# Substitutions in a minibinder against a Clostridium DUF4362 domain-containing protein

The target is a DUF4362 domain-containing protein from Clostridium.

Target sequence: MIWREEKYSIDAIIDSIGKIDNKVRICDFFDNVTLKRPDAIKLIIFTIEGEPIFRTIIYNGNFIKLIDDSTKTSLKSYNEYTGNRYLKEAQGEMIAYNLYQDEEFIRKMFSYRS

Starting binder sequence: MTKEEVEMLKRHQRNASKVELEFARESGDKKFARMILRLIKGRAKDILDRYDLSDEEYEEVKKFFEKHLKEVEKEIEEILSQ

This is the structural model for those sequences.
């Protein structure tokens, strides 16, 4: 099978200093979470060393899954997290999207410079 | 790359895809299921394009992903036919 037809691969990129592209798609995804509409996005987040982290965030209408692919970084790790809601929280110049299961903080999904 | 790292890439694609397929099936949403298929295909392409694979490793991983994608496509088609 030929891979050439896949144009959609990455929805947004956060660079090593926290600058984000395609913020509109991020906002659309979380609007869909609020509306309980299934959706998924894929992000690249570059470490300060320039290493790519691939994060996939999936909402199925009930739960949010975060897939953290850090296999291309020095950590060489892969992790999955699940929650049922999110909070958008400002911390100085940064905006963080945090994953929760009810009142329990699970994991920061990503952050970017406002 | 090491043999263990190459096996990790193959395992990562399979494991992530399993989660995504389960989410697609649970959603009952055909548009979402199609989006999940594109996401799985895109990850395979990203791995093949972005990792520093030797020619031999590239062909090994590509062959594995091609076989796996056929399985994924079958599962997605089952979801779409429901």

Every structure and every effect on binding described here is computed, not measured.

1. The binder substitutions E5R, D46N and K62R together are predicted to be strongly deleterious. In the parent, here the starting design, Glu5 and Asp46 form salt bridges with target Lys76 and Lys42, and Lys62 rests against target Trp3. The variant has no reliable pose. Arginine facing Lys76 could be repelled, but the three effects cannot be separated.

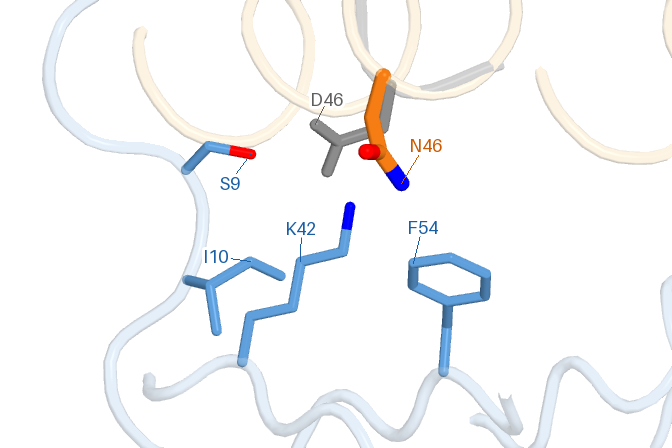
D46N is overlaid on the parent's pose, with the old side chain gray, the new one orange and target residues, including Lys42 and Phe54, blue. Throughout, dashed lines are the polar contacts of just the one model drawn; the text goes by what most predictions agree on, which may be fewer bonds.

2. E66Q, in the binder's third helix, is predicted to be neutral. Glu66 lies against target Trp3, whereas glutamine only grazes it, suggesting that neither this contact nor the charge contributes much. The parent is kept.

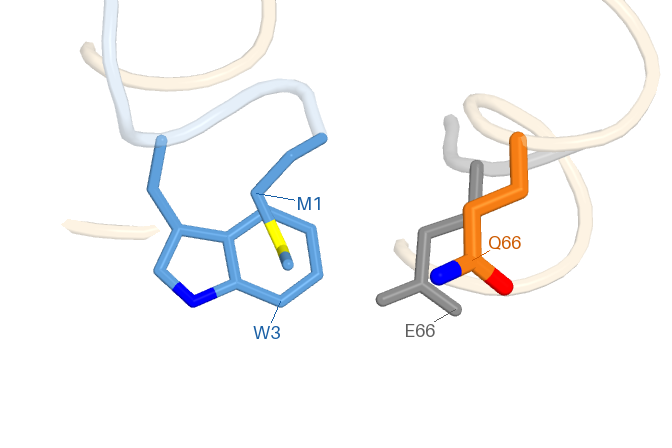
E66Q is shown with target Met1 and Trp3.

3. With D46V, in the second helix, computed binding goes down sharply. Valine cannot replace the salt bridge to target Lys42, and the variant cannot be placed with confidence. This short, branched side chain may give up an interaction without supplying another.

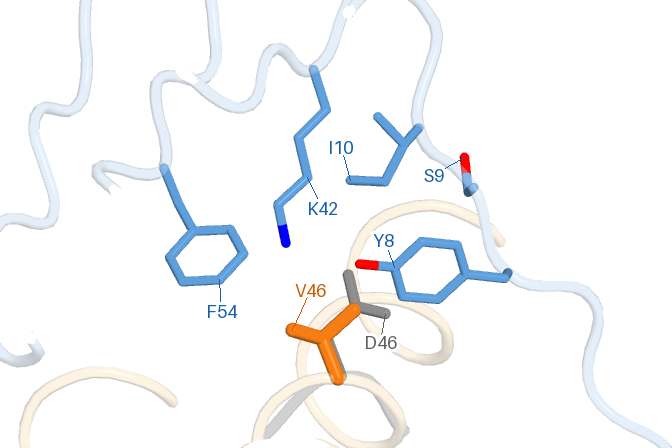
D46V is shown with target Tyr8, Lys42 and Phe54.

4. F32H comes out behind in the prediction. Phe32, on the binder's second helix, contacts target Pro38, Asp39, Ile58 and Asn60. The smaller, more polar histidine probably covers this patch less well, though its own contacts are uncertain.

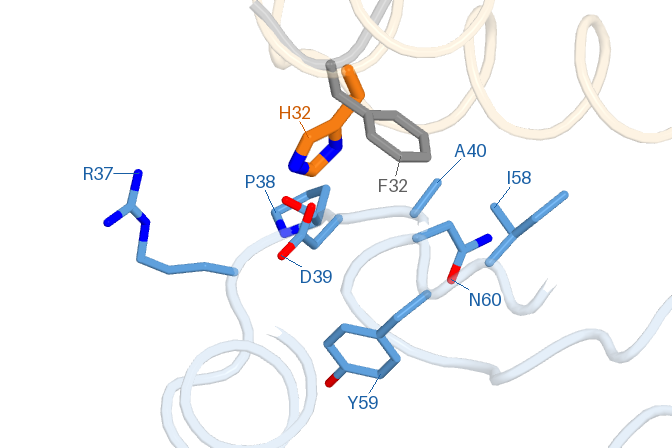
F32H is overlaid on the parent's pose beside target Pro38, Asp39, Ile58 and Asn60.

5. Combining H12Y, D46K and F65W lowers computed binding greatly. The parent's His12 and Phe65 meet target Tyr78 and Trp3, respectively, and both grow bulkier, while binder Lys46 would bring a like charge toward target Lys42. Crowding and repulsion are both plausible, but no dependable pose distinguishes them.

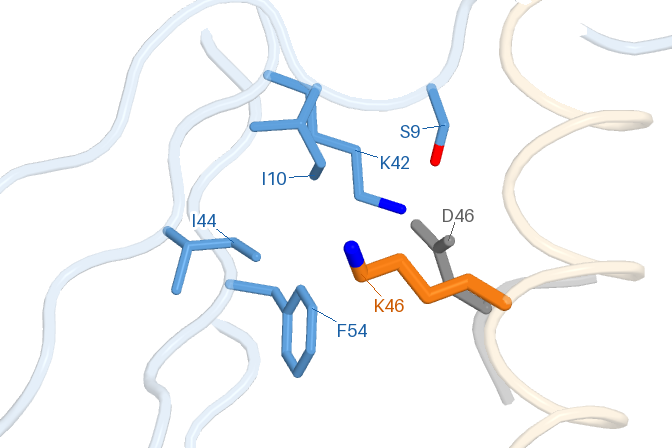
D46K is overlaid on the parent's pose near target Lys42, Ile44 and Phe54.

6. V19Y is predicted to be strongly deleterious. Val19, on the binder's first helix, sits against target Lys65 on a strand. The variant's placement is uncertain, but a tyrosine ring may be too large for the space between helix and strand.

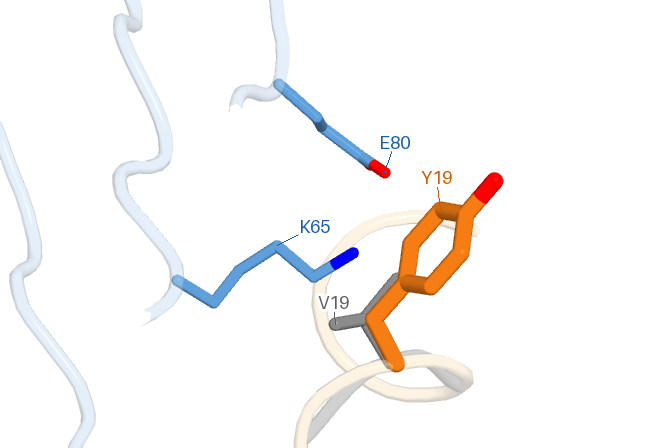
V19Y is overlaid on the parent's pose beside target Lys65 and Glu80.

7. The variant with F32V, G42L and D46Q comes out behind in the prediction. It shrinks the binder's Phe32, adds bulk where Gly42 just brushes target Tyr8, and removes the charge that pairs with target Lys42. Its pose is unreliable, and any of the three could be responsible.

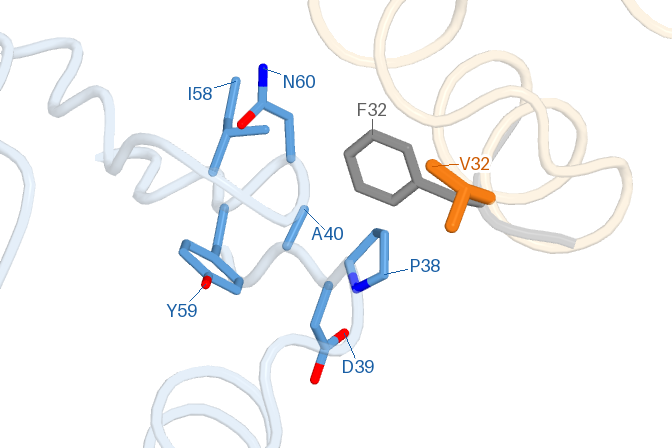
F32V is overlaid on the parent's pose near target Pro38, Ile58 and Asn60.

8. F23I sends computed binding far down. The parent's Phe23 reaches from the first helix to target Ile58, Asn60, Phe63 and Lys65. Isoleucine is also hydrophobic yet yields no trustworthy pose, which suggests that this patch needs the breadth and reach of the ring.

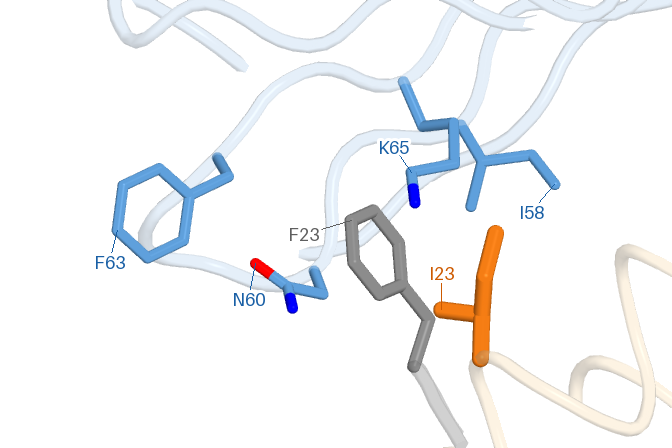
F23I is shown with target Ile58, Asn60, Phe63 and Lys65.

9. Together, E5R, F23D and F32A fall far behind in the prediction. The binder loses both rings that meet target Ile58 and reverses the charge facing target Lys76. No clear pose emerges. The result agrees with rounds 4 and 8, without isolating any substitution.

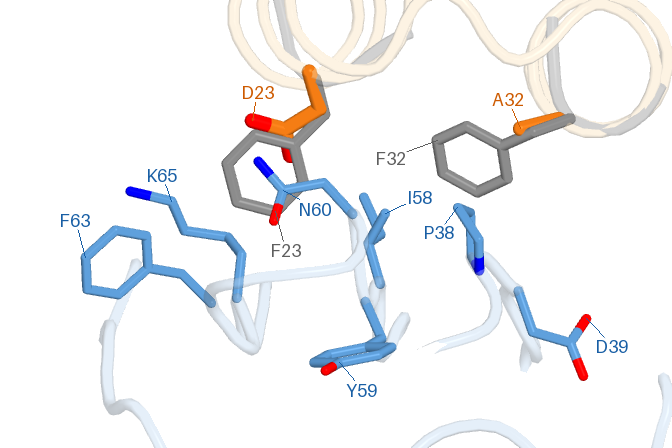
F23D and F32A are overlaid on the parent's pose with target Pro38, Ile58 and Phe63.

10. A16V, G42K and K45E are jointly predicted to be highly deleterious. The parent's contacts here are all faint: Ala16 with target Ile67 and Tyr78, Gly42 with target Tyr8, and Lys45 with target Trp3 and Glu6. Larger side chains at binder positions 16 and 42 might obstruct a close approach, but there is no reliable pose to confirm it.

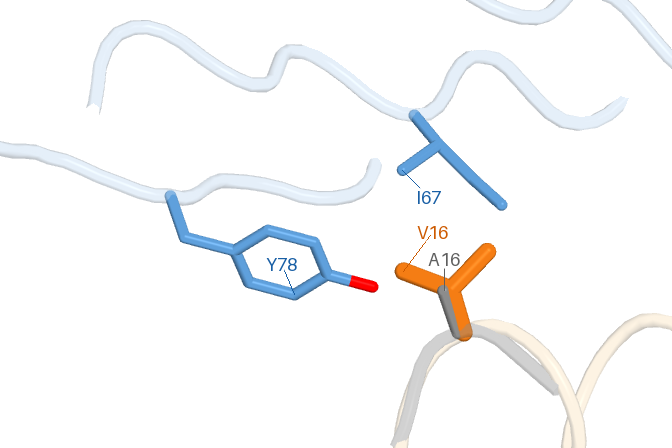
A16V is overlaid on the parent's pose beside target Ile67 and Tyr78.

11. With A16V, M35R and D46T, computed binding drops steeply. The parent's Met35 lies on target Asp39 and Ala40, and its Asp46 pairs with target Lys42. Arginine might seem suited to a nearby aspartate, but the variant's contacts are unresolved and no individual effect can be read.

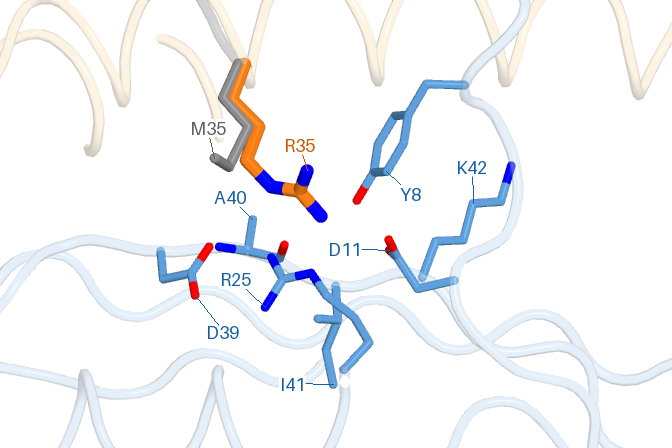
M35R is overlaid on the parent's pose near target Asp39, Ala40 and Lys42.

12. The set D29F, R50W and E73Q comes out far behind in the prediction. In the parent, loop residue Asp29 touches target Pro38, Arg50 leans on target Phe54, and Glu73 has no lasting target contact. The two new rings may be hard to accommodate, although the pose is too uncertain to tell.

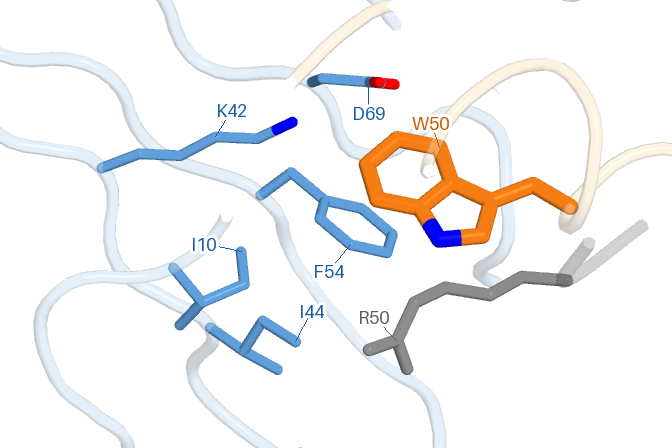
R50W is overlaid on the parent's pose near target Ile44, Phe54 and Asp69.

13. F23P, K31A and R38M together bring a large fall in computed binding. The parent's Lys31 makes no steady target contact, and its Arg38 only skims target Glu6 and Tyr8. The variant cannot be placed reliably. Proline is the likeliest cause, though not isolated, since it removes the Phe23 ring and tends to break helices.

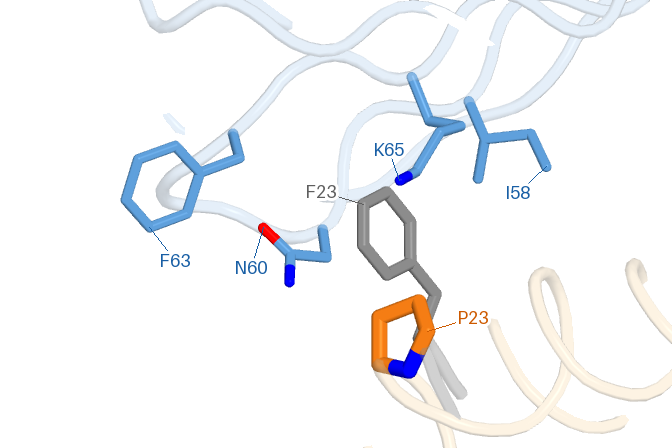
F23P is overlaid on the parent's pose with target Ile58, Phe63 and Lys65.

14. D46P is predicted to be deleterious. Proline gives up the salt bridge to target Lys42 and may distort the binder's second helix, though its contacts cannot be determined. The starting design remains the parent.

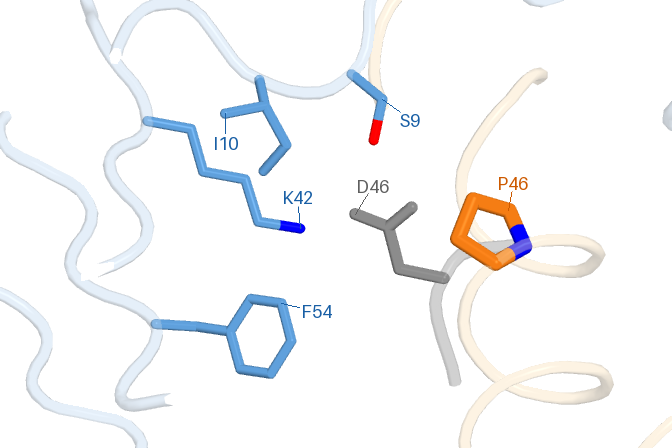
D46P is overlaid on the parent's pose beside target Lys42 and Phe54.

15. With E20M, K45D and R50M, computed binding goes up greatly, and this variant becomes the parent. Binder Met20 contacts target Ile58 and Ile67 as glutamate did, plausibly sparing the cost of burying a charge against hydrocarbon. Binder Met50 keeps the contact with target Phe54 and adds a backbone hydrogen bond to target Lys72. Binder Asp45 has no steady contact, where lysine grazed target Trp3 and Glu6. Elsewhere, binder Asn15 now meets target Tyr78 and binder Arg43 forms a salt bridge with target Asp69, while binder Lys41 loses its packing and salt bridge with target Glu6. The credit belongs to the three substitutions as a group.

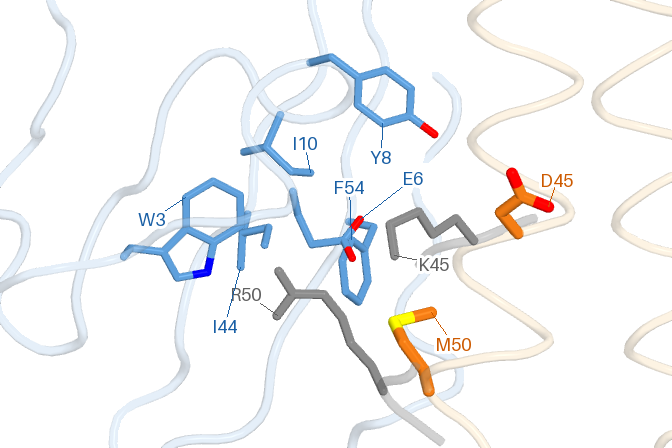
R50M and K45D are shown with target Trp3, Glu6, Tyr8 and Phe54.

16. D46I is predicted to be beneficial relative to the new parent and is carried forward. It trades the salt bridge to target Lys42 for packing against target Trp3, Tyr8 and Phe54, aromatic partners that suit a nonpolar side chain. Binder Leu39 now contacts target Lys42, while target Tyr8 gains packing from binder Asp45 and a hydrogen bond from binder Asp49. The binder's Phe32 and Met50 lose their respective contacts with target Asn60 and Phe54. The contrast with valine in round 3 may reflect isoleucine's longer reach, the changed parent, or both.

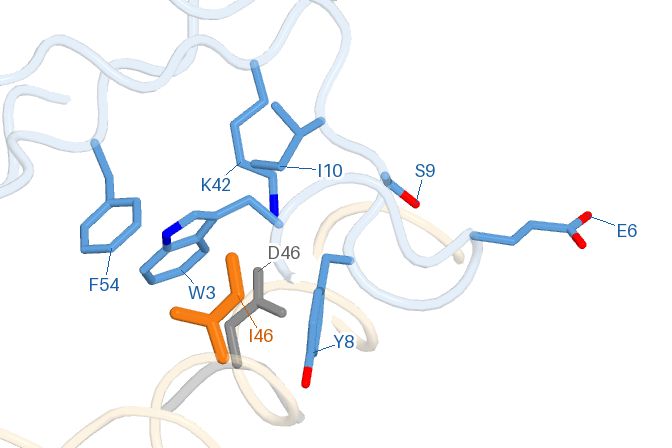
D46I is shown with target Trp3, Tyr8, Lys42 and Phe54.

The best design overall carries E20M, K45D, D46I and R50M. It comes out far ahead of the start in the prediction, and its interface is modelled with confidence.

Final binder sequence: MTKEEVEMLKRHQRNASKVMLEFARESGDKKFARMILRLIKGRADIILDMYDLSDEEYEEVKKFFEKHLKEVEKEIEEILSQ

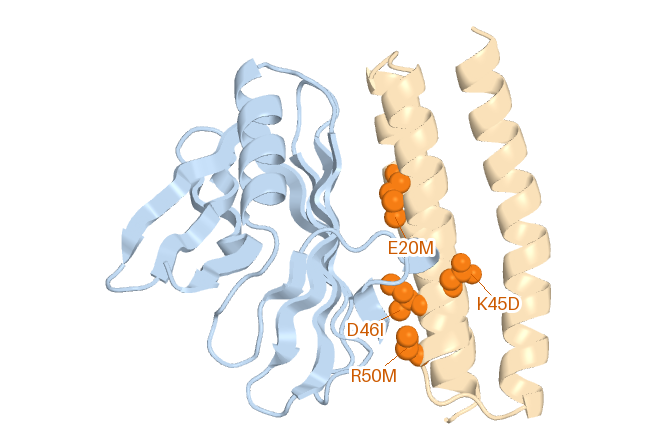
The final complex shows the target in pale blue and the binder in pale orange, with side chains that differ from the start as orange spheres.

The predictions favor a binder that covers the surface around target Ile58 and Ile67 with well-fitted nonpolar side chains. Single substitutions support phenylalanine at binder positions 23 and 32, and a compact residue such as Val19 against target Lys65. Methionine at binder positions 20 and 50 and aspartate at 45 are favored as a set. In that setting, binder position 46 does better as isoleucine among target Trp3, Tyr8 and Phe54 than as aspartate.

Polar contacts complete the modelled interface, although none is tested alone. Binder Glu5, Arg43 and Asp49 pair with target Lys76, Asp69 and Lys7, and binder Glu26 and Tyr51 form hydrogen bonds with target Asn60 and Thr71. The predictions argue against shrinking the binder's Phe23 or Phe32, placing a large ring at position 19, putting proline in the contacting helices, or removing the salt bridge at position 46 without packing to replace it.